# Mutating a minibinder against a Clostridium spore coat protein

The surface this binder covered on a Clostridium spore coat protein was mostly helical, with exposed leucine, isoleucine, methionine and aromatic side chains lying among charged and polar ones.

Target sequence, possibly a single domain: MYFEDVESCFVNYLESKKIFKVKEFDNTIKYKDISIDNIKEQMFIISEFHRRTLKYSGIMNKRLYNNIGKEVEQYRVYTKKLKKYLDRVEKLQNKTIFQEKLNQIGKKYLIRAESCMDNLDKNSYTDLIIRSMKRVEMCLRNTYFNNLRKKRDIEVIDIQGCCYNMVEMDAVYFLNRIKGKA

Starting binder, 73 residues: SLSDKLSDLLDELKQRNPRNPAYALIALVLLPWIAADASDDDDDDDDDDDDEIVEYIEAAVEVAAEYYEDYED

A model of the two together, with the target as the first chain:
């Protein structure tokens, strides 16, 4: 009788939800071939992954890291640091052309970031946190075409990033990958 | 510019449903992209690529907004 590790138990859990860990994909969509239809289909596959993995308890299985709310707090920290830096640059008597440009870009970023975080605070971001805890939502993190697909069943290559988080973050990670390919 | 087009799109989506924090969360994650675009050389920009990417982002956000609220049993 062999000892089974926690990762094998997690793979078995996913298989019970018709989500199959595979070693590699035989082909992946290339950036030049991405279309609106491909993006909508990928978003549907991502949403189906979320629906199937609701209420994962981790009892006698892999315990997932809790990342709920951590990205927003990281952005708050980054925004505060940027603001301090730009306040210091603004006080310089002799700015280089590079410092002047960086200050303009940074101020534009700060205005938009502060607007976004204010909207989160005023418009039910706490409800997303509460919903994600009540439904016990899981994110895959790498939701791009090279890690997640659906043939007959859902297939995934790398599951190391699975964590508790609000499911909207998996859409954010997908969009970041589309942006990174531009 | 791409940053202007993205800002307009995200403002439009927030106006459509101003109480849905998903749009603000997505806008926050995309801000580094907007900042990088603002530093680009304007002479060589290709607006066709920018329009395509904005269209992709809009499609993804609309699917997410539709399905993530409907996960309740």
């Amino acid at each position: 009788m062999y000892f089974e590790d926690v990762e094998s138990c997690f793979v078995n859990y996913l298989e019970s939800k018709k989500i199959f860990k595979v070693k590699e994909f035989d082909n992946t969509i290339k950036y030049k071939d991405i279309s609106i239809d491909n993006i909508k289909e990928q978003m549907f596959i991502i949403s189906e992954f979320h629906r199937r993995t609701l209420k994962y308890s981790g009892i006698m299985n892999k315990r997932l890291y809790n990342n709920i709310g951590k990205e927003v707090e990281q952005y708050r920290v980054y925004t505060k640091k940027l603001k301090k830096y730009l306040d210091r640059v603004e006080k310089l008597q002799n700015k280089t052309i590079f410092q002047e440009k960086l200050n303009q870009i940074g101020k534009k970023y700060l205005i938009r970031a502060e607007s976004c975080m204010d909207n989160l605070d005023k418009n039910s971001y706490t409800d997303l946190i509460i919903r994600s805890m009540k439904r016990v939502e899981m994110c895959l993190r790498n939701t791009y075409f090279n890690n997640l697909r659906k043939k007959r069943d859902i297939e995934v290559i790398d599951i190391q990033g699975c964590c508790y988080n609000m499911v909207e973050m998996d859409a954010v990670y997908f969009l970041n990958r589309i942006k990174g390919k531009a | 510019s791409l940053s202007d087009k993205l800002s307009d799109l995200l403002d439009e989506l927030k106006q459509r449903n101003p109480r849905n924090p998903a749009y603000a969360l997505i806008a926050l994650v995309l801000l580094p992209w907007i900042a990088a675009d603002a530093s680009d050389d304007d002479d060589d920009d290709d607006d066709d690529d920018d329009d395509e990417i904005v269209e992709y982002i809009e499609a993804a956000v609309e699917v997410a907004a539709e399905y993530y609220e409907d996960y309740e049993d």

The binder's second helix lay across target residues including Tyr75, Tyr109 and Cys116. Its third helix ran from target Ile36 past Met43 to His50, while its first made little contact.

All structures and outcomes here were computed, and none was measured at the bench. Each candidate was made from the best design so far, and its mutations were carried forward only where stated.

## Candidate 1: L31H+E52R

When L31H+E52R was evaluated, it was predicted to bind more weakly than the starting design. Binder Leu31 had rested against target Tyr109, Arg112 and Ala113, while binder Glu52 only grazed target Ile34. One mutation added polarity at the interface and the other reversed a charge at its edge. With no reliable structure for the mutant, neither could be singled out.

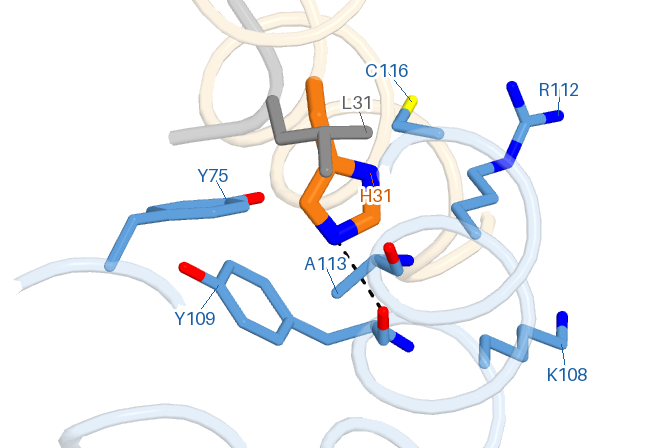
L31H near target Tyr109, Arg112 and Ala113, with the old side chain gray, the new one orange and target residues blue. Throughout, dashed lines are the polar contacts of just the one model drawn; the discussion ignores those that don't recur across predictions.

## Candidate 2: I34V+Y68E

With I34V+Y68E on the binder, predicted affinity fell sharply relative to the starting design. Binder Ile34 had no stable contact, but binder Tyr68 had lain against target Ser47, His50, Val167, Glu168 and Ala171. The mutant could not be placed confidently. Losing the ring and putting an acid near target Glu168 was a plausible cause, though I34V may have contributed.

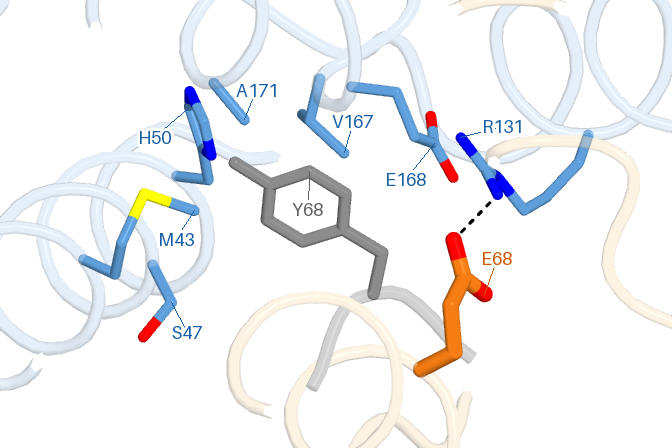
Y68E beside target Ser47, His50, Val167 and Glu168.

## Candidate 3: I34L+Y67T

As for I34L+Y67T, predicted binding was about unchanged, so the starting design stayed. Binder Leu34 newly reached target Tyr109, Arg112 and Ala113, and binder Thr67 kept the tyrosine's contacts with target Phe44 and Ser47. The binder also shifted, gaining contact with target Asn119 while its Leu25 left target Met169. Gains and losses may have cancelled.

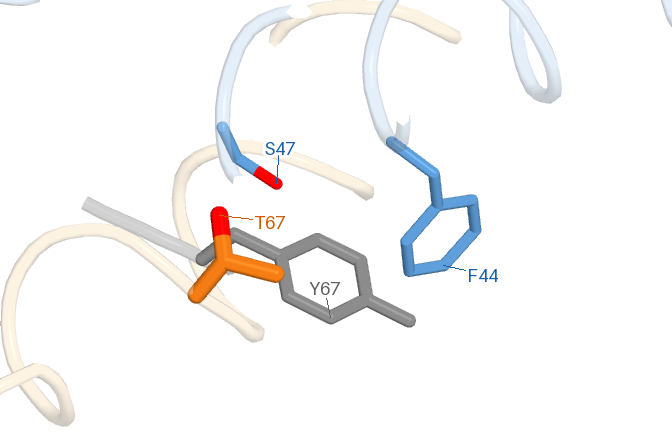
Y67T beside target Phe44 and Ser47.

## Candidate 4: N17A+L31H

Against the starting design, N17A+L31H won on predicted affinity and became the best design so far. Binder Ala17 settled against target Asn123, where asparagine had made no lasting contact. Binder His31 kept the leucine's partners, added target Cys116 and hydrogen-bonded to target Tyr75. Binder Lys14 also gained a backbone hydrogen bond with target Asn119.

Histidine can both pack and hydrogen-bond, which may suit this partly polar patch. However, L31H had also appeared in the first candidate, so its partner mutation evidently mattered, and histidine alone could not take the credit.

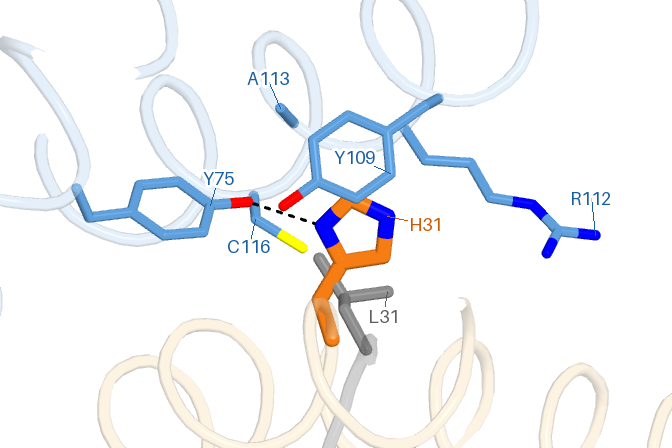
L31H among target Tyr75, Tyr109, Arg112 and Cys116.

## Candidate 5: W33Y+D45L

Following W33Y+D45L, the target was predicted to be bound far less well than by the best design so far. Binder Tyr33 kept the tryptophan's contacts with target Asn176 and Lys179, and binder loop position 45 had no steady partner before or after. Elsewhere, binder Ser7 lost a hydrogen bond to target Arg112, and binder Tyr68 its packing against target His50. These modest changes did not explain so large a drop.

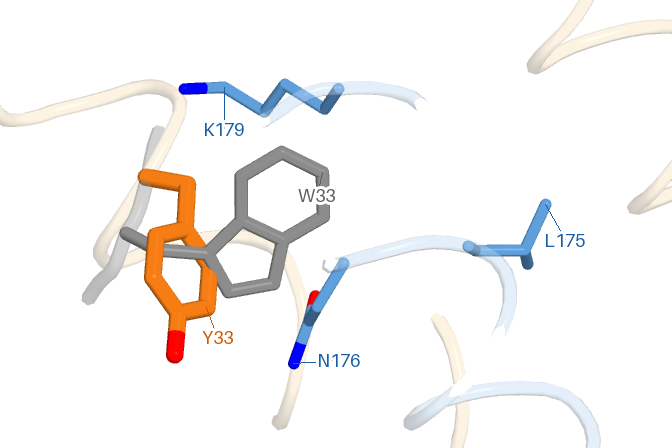
W33Y beside target Leu175, Asn176 and Lys179.

## Candidate 6: L28Q+Y68R

Here L28Q+Y68R greatly lowered predicted binding. Binder Leu28 had sat among target Tyr75, Cys116, Met117 and Leu120, and binder Tyr68 had hydrogen-bonded to target His50. No dependable complex emerged. An amide is costly to bury among greasy side chains, and arginine cannot reproduce a tyrosine's shape, so either mutation could have hurt.

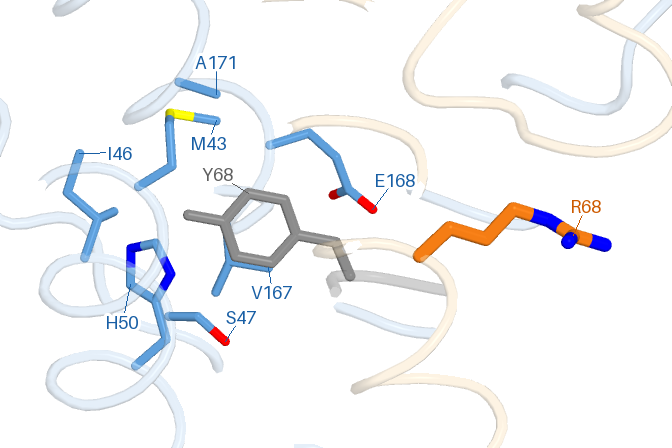
Y68R near target Ser47, His50, Val167 and Glu168.

## Candidate 7: A35V

On evaluation, A35V was predicted to bind more weakly than the best design so far. Binder Val35 touched target Tyr109, just as alanine had. Farther away, binder Tyr67 moved from target Phe44 to His50 and Val167. The contacts gave no clear cause, but valine forms helices less readily than alanine and may have paid that price without finding a new partner.

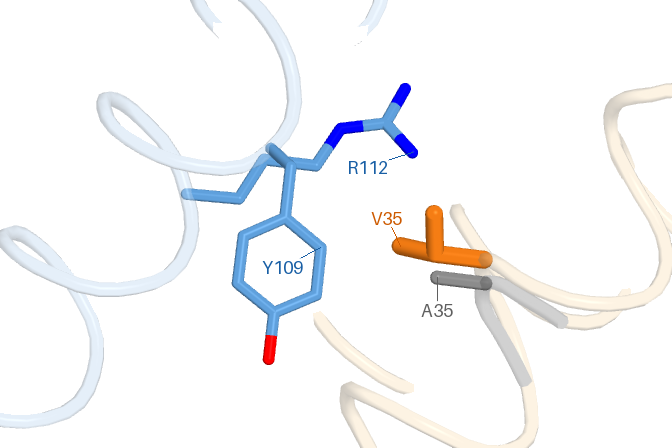
A35V beside target Tyr109 and Arg112.

## Candidate 8: L28Y

With L28Y on the binder, computed affinity decreased relative to the best design so far. Binder Tyr28 kept the leucine's partners, reached target Val72 and hydrogen-bonded to the backbone of target Arg76. Meanwhile, binder His31 lost its hydrogen bond to target Tyr75. The larger ring may have disturbed its neighbor, a reminder that extra contacts at one position can cost others.

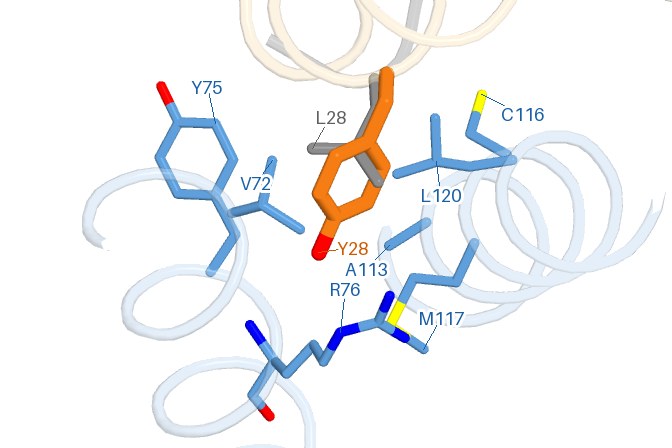
L28Y among target Val72, Tyr75, Arg76 and Met117.

## Candidate 9: A17I+Y67F

In the case of A17I+Y67F, predicted binding suffered badly. Binder Ala17 had touched target Asn123, and binder Tyr67 target Phe44 and Ser47. The mutant's position was too uncertain to interpret. Isoleucine might have crowded a spot suited to alanine, but loss of the tyrosine hydroxyl could not be ruled out as a cause.

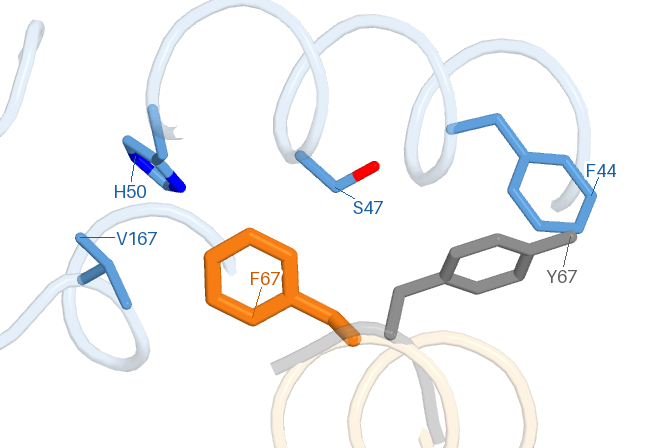
Y67F near target Phe44, Ser47 and His50.

## Candidate 10: Y56L

Against the best design so far, Y56L lost on predicted affinity. Binder Leu56 still met target Ile34, Ser35, Ile36 and Ile39. It lacked the tyrosine's hydrogen bond to the backbone of target Ile34 and no longer reached target Ile178. This suggested that the site rewarded length and a polar tip as well as hydrophobicity.

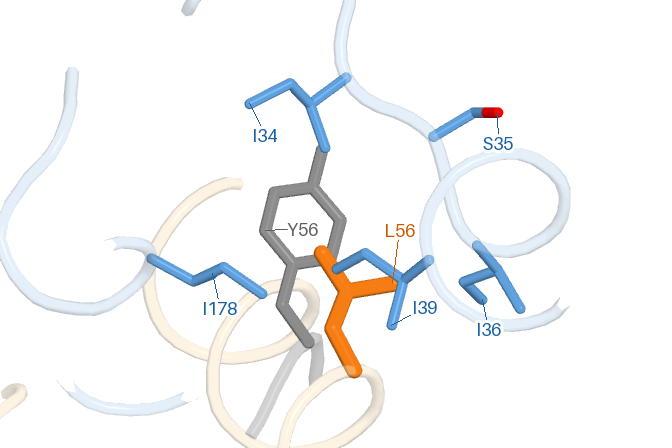
Y56L among target Ile34, Ile36, Ile39 and Ile178.

## Candidate 11: L28V+I53E

After L28V+I53E, the target was expected to be held much more weakly than by the best design so far. Binder Leu28 had occupied the hydrophobic patch around target Met117, and binder Ile53 had touched target Ala182. No trustworthy arrangement was found. Valine may have been too short for its patch, or glutamate too polar for its own.

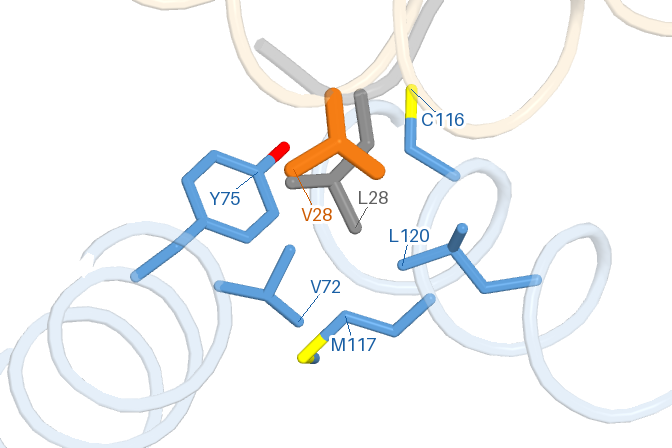
L28V among target Tyr75, Cys116, Met117 and Leu120.

## Candidate 12: P21K+A64N

Here P21K+A64N cut predicted binding steeply. Binder Pro21 had leaned on target Leu128, while binder Ala64 just brushed target Met43 and Ala171. Both mutations put larger polar groups near nonpolar surface. That mismatch was a possible cause, though there was no reliable complex to check it against.

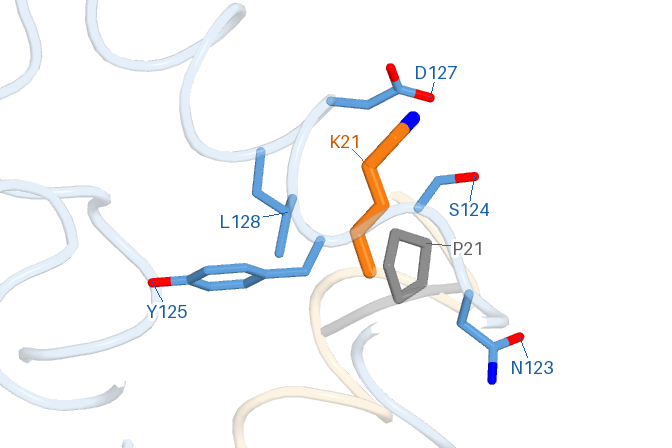
P21K near target Ser124, Tyr125 and Leu128.

## Candidate 13: L25E+Y56W

Once evaluated, L25E+Y56W was predicted to bind far more weakly than the best design so far. Binder Leu25 had nestled against target Leu128, Met166 and Met169, an unwelcoming setting for a charge. At binder position 56, tryptophan added bulk and removed the tyrosine that had bonded to the target backbone. Either could have mattered, and the binding geometry remained unresolved.

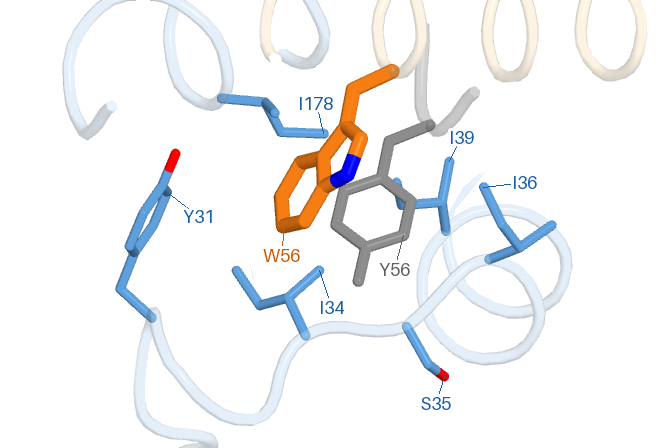
Y56W among target Ile34, Ile36, Ile39 and Ile178.

## Candidate 14: L25M+Y68F

With L25M+Y68F on the binder, modelled affinity dropped far below that of the best design so far. Both swaps were conservative, yet the mutant had no convincing placement. Phenylalanine lacks the hydroxyl that probably linked binder Tyr68 to target His50, and flexible methionine may have fitted target Met166 and Met169 less well than leucine. The effects could not be separated.

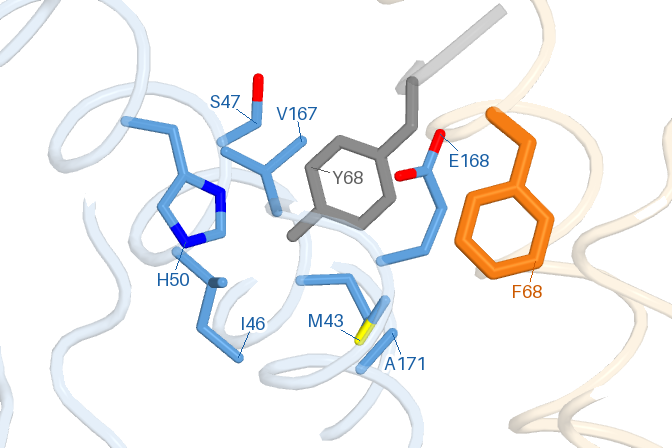
Y68F near target Ser47, His50 and Val167.

## Candidate 15: A60V

As for A60V, predicted binding improved, and the mutation was carried forward. Binder Val60 kept the alanine's contacts with target Met43 and Leu175 and added target Ala171 and Phe174, apparently filling spare hydrophobic space. Binder Tyr67 moved much as it had with A35V, so local packing was the likelier explanation. Unlike the valine at binder position 35, this one found new partners.

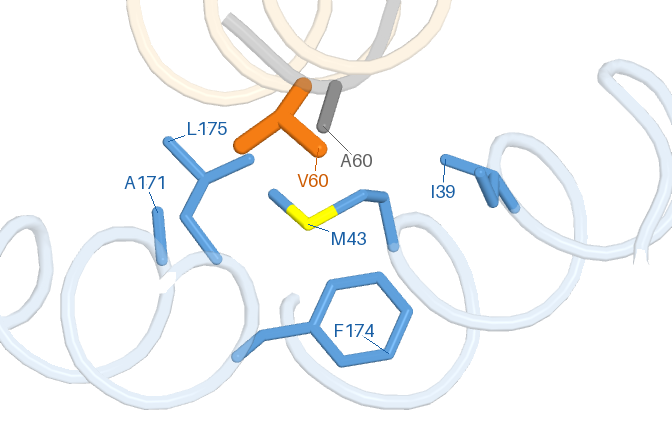
A60V among target Met43, Ala171, Phe174 and Leu175.

## Candidate 16: A22V+I53L

Against the best design so far, A22V+I53L came out ahead on predicted affinity and was kept. Binder Val22 still touched target Glu168, while binder Leu53 gave up target Ala182 and only skimmed target Ile178. Elsewhere, binder Ile26 reached target Leu175 and binder Tyr67 hydrogen-bonded to the backbone of target Met43, although binder Leu25 lost some packing. The benefit may have been indirect, and neither mutation could be credited alone.

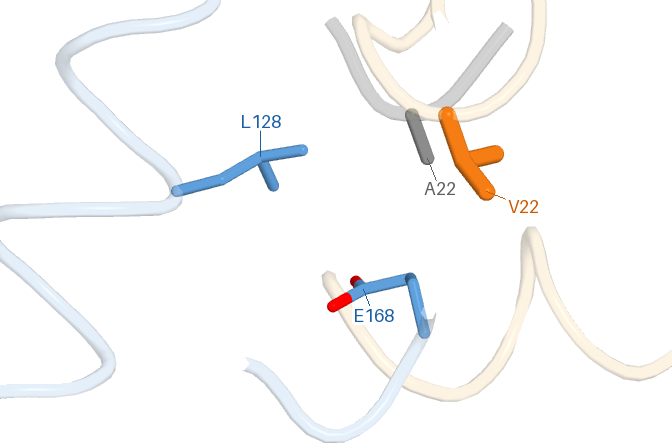
A22V beside target Leu128 and Glu168.

## The resulting design

The best design overall carried N17A+A22V+L31H+I53L+A60V. It was predicted to bind far better than the start, with a confidently modelled interface.

Final binder: SLSDKLSDLLDELKQRAPRNPVYALIALVLHPWIAADASDDDDDDDDDDDDELVEYIEAVVEVAAEYYEDYED

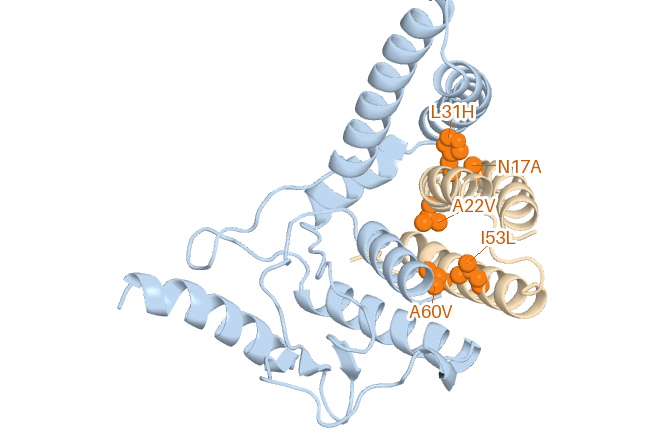
The final complex, with the target pale blue, the binder pale orange and the mutated side chains as orange spheres.

## What this target wants from a binder

On the binder's second helix, the predictions favored leucine at 28, facing target Tyr75 and Cys116, and a small alanine at 35 against target Tyr109. They also favored binder His31, hydrogen-bonded to target Tyr75, when it came with Ala17 on the first helix.

On the third helix, they favored tyrosine at 56 for its packing and its bond to the target backbone, and valine at 60 among target Met43, Ala171, Phe174 and Leu175. Binder Val22 and Leu53 were supported only as a pair. Keeping binder Tyr68 looked prudent, although every replacement came with a second mutation and its partner in the final model was target Leu128.

The predictions argued against extra bulk at binder positions 28 and 35. They also disfavored candidates with polar or charged side chains at binder positions 21, 25, 28, 53 and 64, though that evidence came largely from double mutants. The clearest single gain came from slightly enlarging a side chain that had unused hydrophobic surface within reach.